The target is a bacterial PIN domain-containing protein. Its site is a mostly helical surface where leucine, methionine, alanine and proline residues form a nonpolar patch, accompanied by two glutamates and an arginine. The binder is a nanobody. Every structure and binding effect described here is predicted by computation, not measured.

Target sequence: MRILLDTHAFLWALMEPGQLSSRALGLLEDDSTEIMVSAASAWEIATKSRLGKLPGAKRVVADYPAALHGLGAMQLSITTEHALKAGMWPADHRDPFDRMLAAQSDWEKLPLVSCDPAMEQFDIEVIW

Starting nanobody: EVQLVESGGGLVQPGGSLRLSCAASGFSFLLSFMSWVRQAPGKGLEWVATITGVLQFPYYVDSVKGRFTISRDNAKKSLYLQMNSLRAEDTAVYYCARSLGHIEYPKNPAYLDHRGQGTLVTVSS

Numbering is sequential along each chain and follows no antibody scheme.

## Trial 1: One change in each CDR

Q: What do S28→D, L55→F and G101→L do to the starting nanobody?

A: They are predicted to destabilize the complex greatly. Originally, binder S28 makes a backbone hydrogen bond to target E29, L55 rests on target L14 and A67, and G101 grazes target P17. The variant cannot be placed reliably. Charge repulsion and crowding are plausible causes, but their effects cannot be separated.

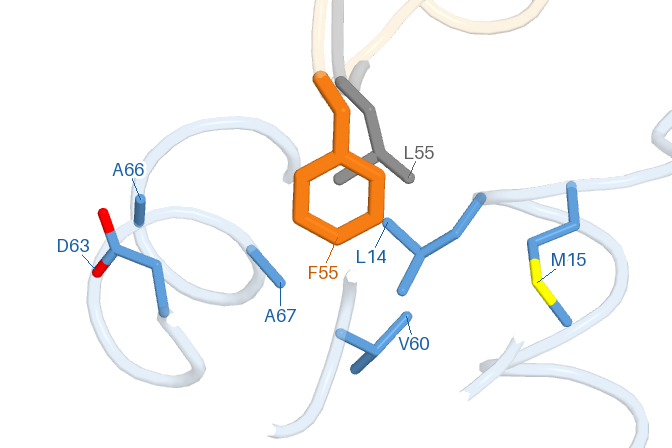
L55→F is laid onto the earlier pose, with the old side chain gray, the new one orange, and target residues including L14 and A67 blue. In every panel, a dashed line is a polar contact in that particular model; the text counts only contacts that most of the models share.

## Trial 2: An isomer in CDR1

Q: Does moving a methyl branch, with L31→I, matter?

A: Predicted affinity is about the same. Isoleucine keeps leucine's contacts with target A13, L25 and L28 and adds P17. This nonpolar patch appears to accept either shape, and the starting design stays.

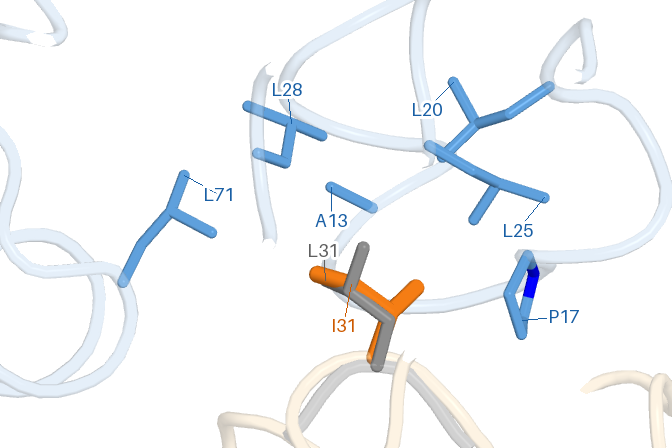
L31→I is shown with target A13, P17, L25 and L28.

## Trial 3: Glycine at position 28

Q: What happens when S28→G removes a CDR1 side chain?

A: The calculation favors it. The backbone hydrogen bond to target E29 disappears and glycine only brushes that residue, while binder L31 gains contact with it. Glycine's flexibility may let the loop settle differently. S28→G is carried forward into the best design so far.

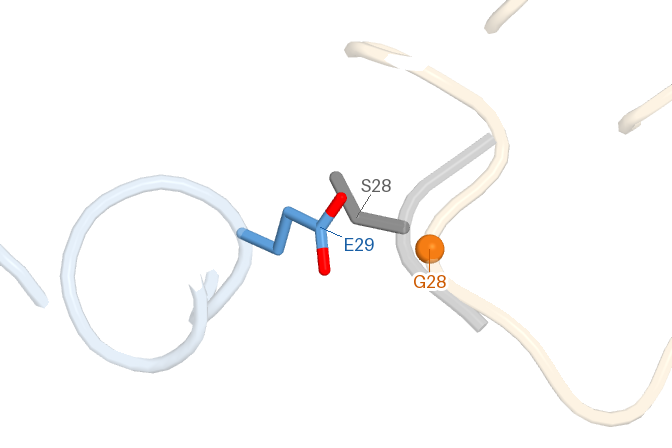
S28→G is shown beside target E29.

## Trial 4: Tryptophan at position 31

Q: How does the design respond to L31→W?

A: Predicted affinity is far lower. Binder L31 sits against target A13, L25, L28 and E29, whereas the variant has no dependable pose. Tryptophan's double ring may be too large for this space.

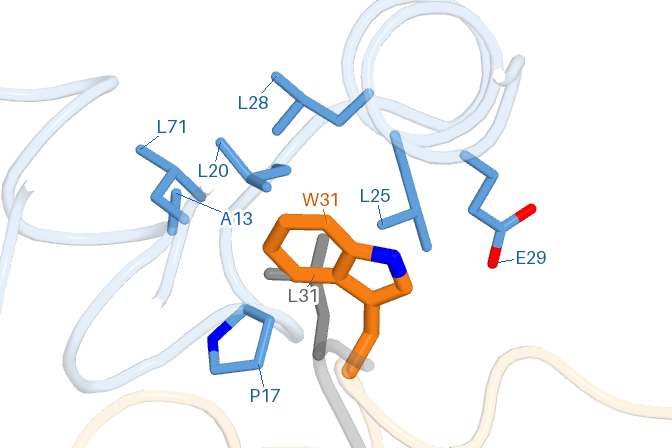
L31→W is shown with target A13, L25, L28 and E29.

## Trial 5: Three positions in CDR3

Q: What follows from L100→I, I103→Q and E104→Y?

A: The set is expected to hurt. Binder I103 lies against target M15 and R59 and shares a backbone-to-backbone hydrogen bond with M15; glutamine keeps no lasting contact. Binder H102 also loses its hydrogen bond and packing with target E16. Position 104 gives up a faint touch on target P55 and G56, and position 100 stays unengaged. CDR3 seems to let go, though no single substitution can be blamed.

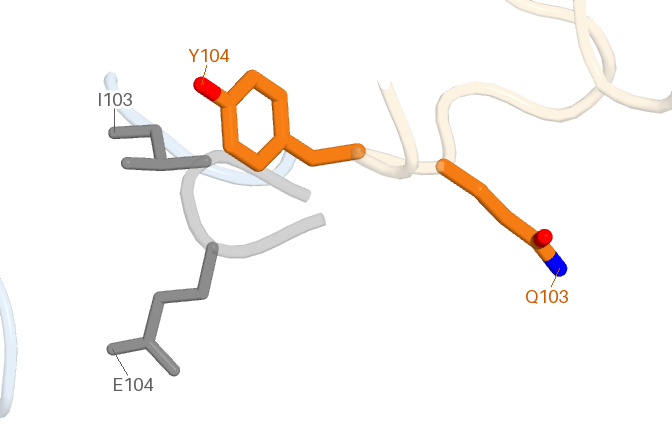
I103→Q and E104→Y are shown with the old binder laid onto the new pose and no target residue near enough to draw.

## Trial 6: An isomer in CDR2

Q: What does L55→I do by itself?

A: It is predicted to destabilize the complex. The side chain keeps target A67 but trades L14 for R59, and binder Y59 loses its hydrogen bond to that arginine. Branching nearer the backbone may shift the loop unfavorably in this design.

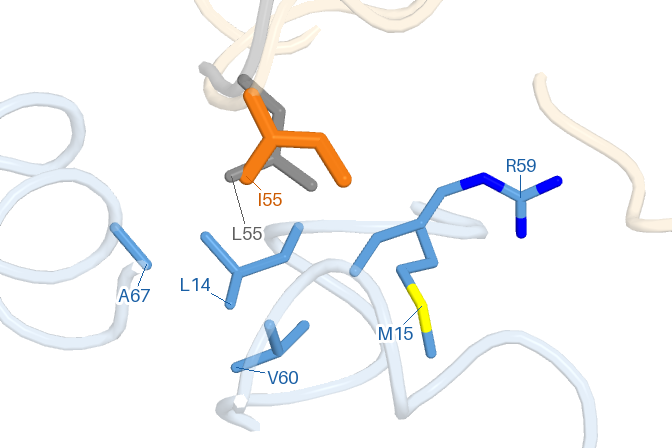
L55→I is shown with target L14, R59 and A67.

## Trial 7: Charges in CDR2

Q: How do V54→E, L55→I and Y59→R fare together?

A: The calculation strongly disfavors them, and no trustworthy pose emerges. Binder V54 normally nestles against target L14, G70 and L71, where burying a glutamate is probably costly. The binder's new arginine replaces a hydrogen-bond partner of target R59 with a like charge. Either could add to the penalty already seen for L55→I.

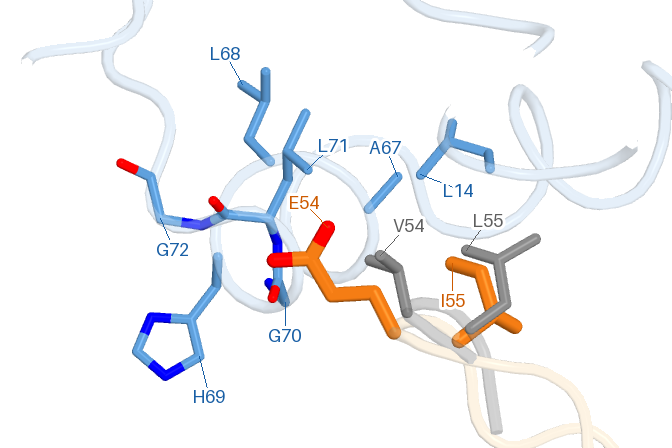
V54→E and L55→I are laid onto the earlier pose near target L14, A67, G70 and L71.

## Trial 8: Leucine at position 102

Q: What is the effect of H102→L in CDR3?

A: Predicted affinity is essentially unchanged. Histidine leans on target E16 and hydrogen-bonds to it, while leucine merely skims target Q19. The contacts do not explain why this loss costs so little. The substitution is not adopted here.

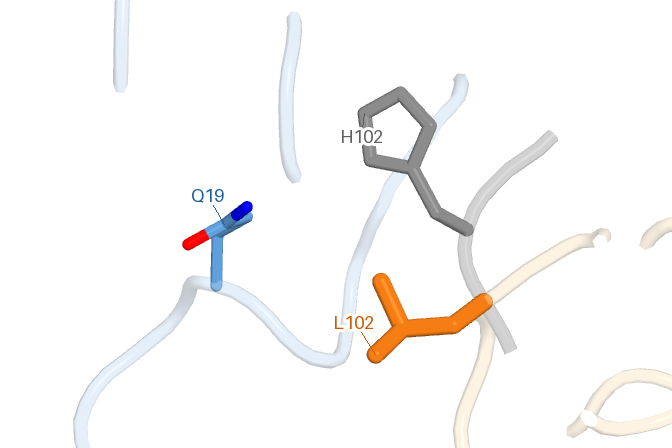
H102→L is shown near target Q19, with the old binder laid onto the new pose.

## Trial 9: Methionine at position 33

Q: What if F33→M replaces a CDR1 ring with a flexible chain?

A: This is expected to hurt badly. Binder F33 lies against target M15 and P17, and with methionine the binder's placement becomes uncertain. Aromatic rings often stack well on proline, so shape may matter here as well as nonpolar character.

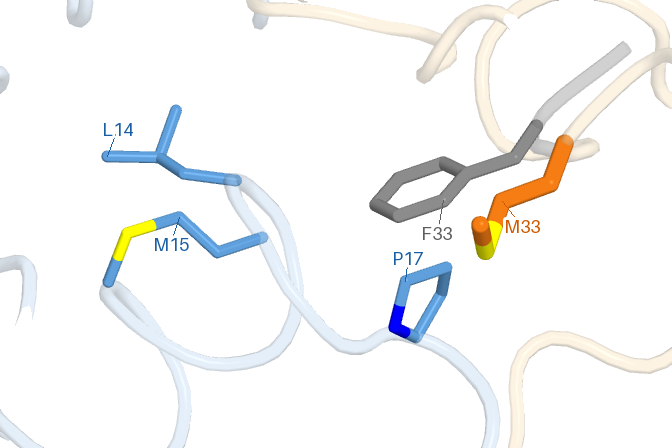
F33→M is shown with target L14, M15 and P17.

## Trial 10: Aliphatic residues in CDR2 and CDR3

Q: Where do V54→I, G101→A and H102→V lead?

A: They lead to much lower predicted affinity, with no reliable model of the new contacts. Beforehand, binder V54 meets target L14, G70 and L71, G101 lightly touches target M15, E16 and P17, and H102 bonds to E16. Extra bulk at 54 or 101 may crowd the interface, but neither is tested alone.

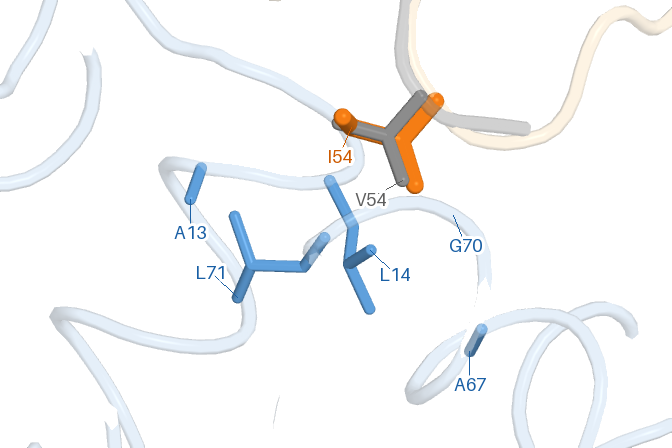
V54→I is shown with target L14, G70 and L71.

## Trial 11: Two glycines and a histidine

Q: What comes of G28→Q, G101→A and H102→S?

A: They are predicted to destabilize the complex severely, leaving its geometry unresolved. Both glycines sit close to the target, G28 by E29 and G101 by M15 through P17, so side chains could restrict or crowd their loops. Serine may also miss histidine's partner, target E16. G101→A now appears in two disfavored sets, which is suggestive but not proof.

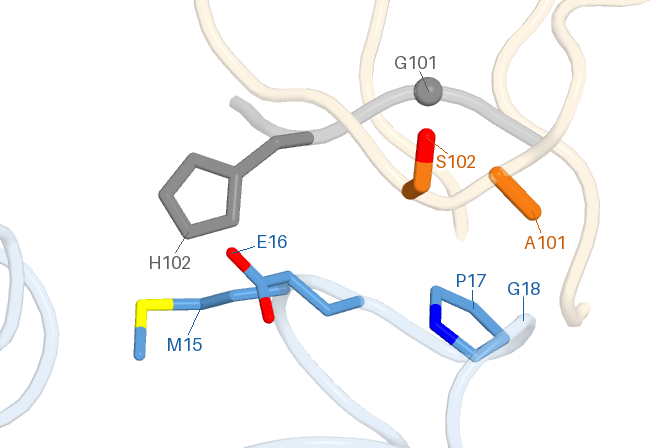
G101→A and H102→S are shown with target M15, E16, P17 and G18.

## Trial 12: Positions 31, 54 and 103

Q: How does the calculation treat L31→H, V54→I and I103→L?

A: It heavily disfavors them and gives no convincing pose. All three original residues touch nonpolar target side chains, including L25, L14 and M15 respectively. Histidine may be too polar for its patch, and V54→I again accompanies a large predicted loss, but the cause remains open.

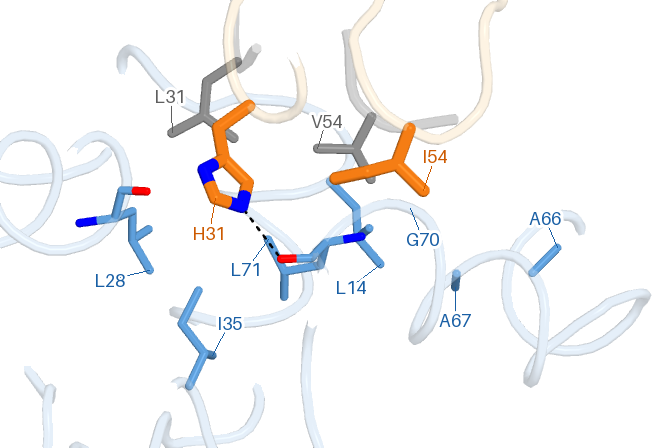
L31→H and V54→I are shown with target L14, L28, G70 and L71.

## Trial 13: Methionine at position 100

Q: Does L100→M in CDR3 make a difference?

A: It is expected neither to help nor to hurt. Leucine has no persistent target contact and methionine only just reaches target G18, consistent with a peripheral position. The best design so far still carries only S28→G.

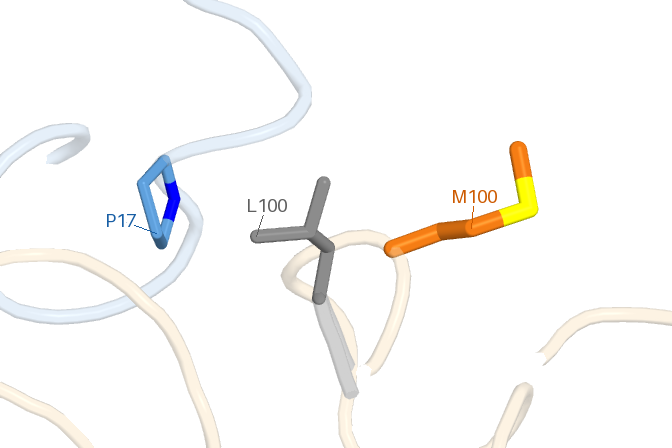
L100→M is shown near target P17.

## Trial 14: Positions 31, 33 and 103

Q: What happens with L31→G, F33→Y and I103→E?

A: Predicted affinity falls sharply, and the binder cannot be positioned with confidence. Glycine removes the side chain that meets target A13, L25 and L28. Tyrosine adds a hydroxyl near target M15 and P17, and glutamate brings charge beside M15, although target R59 is also close. Each could disturb nonpolar packing.

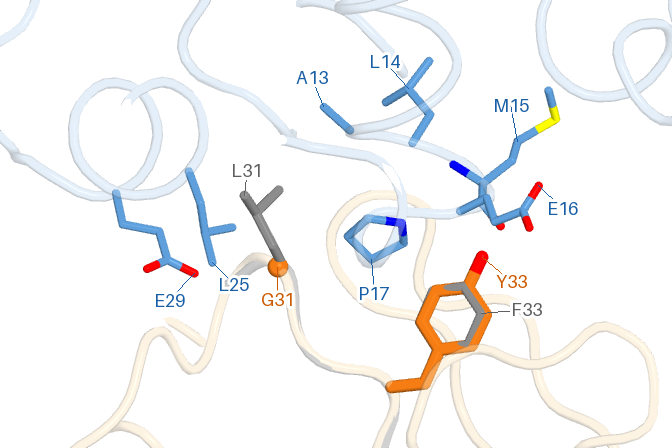
L31→G and F33→Y are laid onto the earlier pose near target A13, M15, P17 and L25.

## Trial 15: Four substitutions across the CDRs

Q: What is the combined effect of L31→F, L55→I, H102→L and I103→L?

A: They are predicted to stabilize the complex, and all four join the best design so far. Binder F31 keeps leucine's partners and adds target P17 and L71. I55 holds target L14 and exchanges A67 for M15 and R59. L102 rests on target E16, G18 and Q19 without histidine's hydrogen bond. L103 gives up target M15 and R59 for a backbone hydrogen bond to E16, and binder Y59 loses its bond to target R59.

Phenylalanine may fill the patch more fully than leucine without tryptophan's bulk, but its share is not isolated. Notice that L55→I alone is disfavored and H102→L alone is neutral: either the other changes outweigh them, or their effects depend on context.

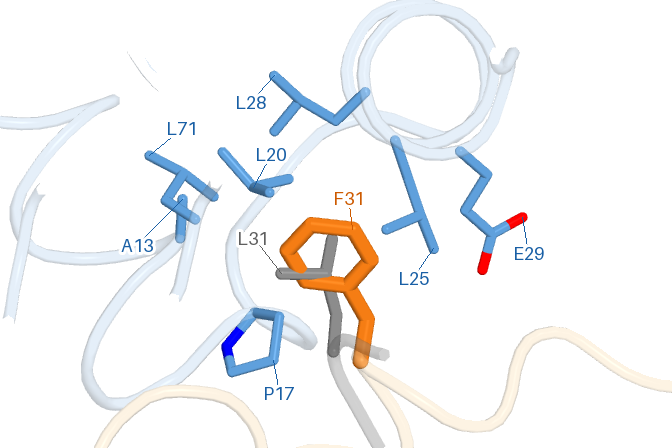
L31→F is shown with target A13, P17, L25, L28, E29 and L71.

## Trial 16: A glutamate and two alanines

Q: How do F57→E in CDR2 and L100→A and P106→A in CDR3 affect this design?

A: Predicted affinity is higher, and all three are kept. Like phenylalanine, binder E57 lies against target R59, but it also forms a salt bridge with it. Positions 100 and 106 have no lasting target contact before or after. Meanwhile, binder I55 loses target R59, and L103 loses its hydrogen bond to target E16. Charge pairing is a plausible source of the gain, though the alanines could contribute by reshaping CDR3.

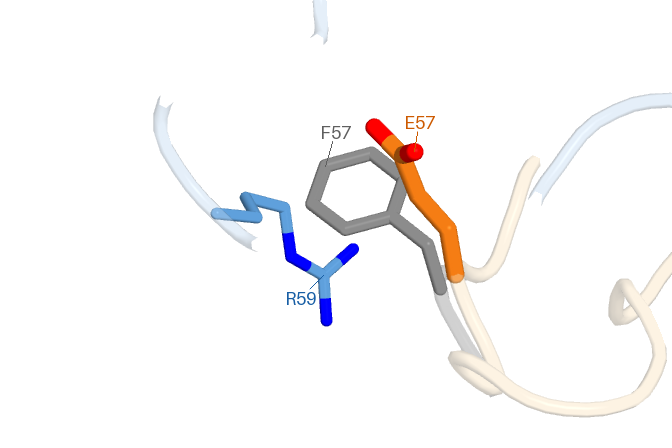
F57→E is shown beside target R59.

## What this target wants

The best design overall comes from trial 16 and carries S28→G, L31→F, L55→I, F57→E, L100→A, H102→L, I103→L and P106→A. The calculation favors it far above the start and models its interface confidently.

Final sequence: EVQLVESGGGLVQPGGSLRLSCAASGFGFLFSFMSWVRQAPGKGLEWVATITGVIQEPYYVDSVKGRFTISRDNAKKSLYLQMNSLRAEDTAVYYCARSAGLLEYAKNPAYLDHRGQGTLVTVSS

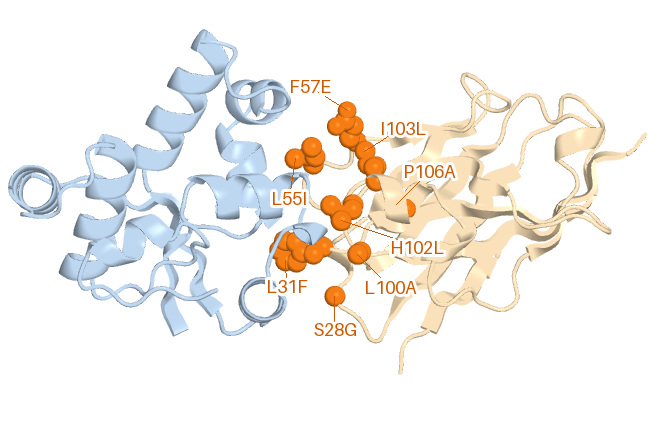
The final complex is shown with the target pale blue, the binder pale orange, and side chains that differ from the start as orange spheres.

The predictions favor a closely fitted nonpolar core. In CDR1, binder position 31 suits leucine, isoleucine or, in the best combination, phenylalanine against target A13, L25 and L28, while F33 supplies a ring against target P17. In CDR2, a compact V54 meets target L14, G70 and L71, and an aliphatic residue at 55 covers L14.

Around that core, the favored design has glycine at 28, a glutamate at 57 paired with target R59, G101 sharing a backbone hydrogen bond with target G18, and L102 against target G18 and Q19.

The predictions argue most clearly against tryptophan at 31 and methionine at 33, and less strongly against L55→I on its own. Histidine or glycine at 31, charge or extra bulk at 54, and side chains at 101 also look risky, although that evidence comes only from combined substitutions.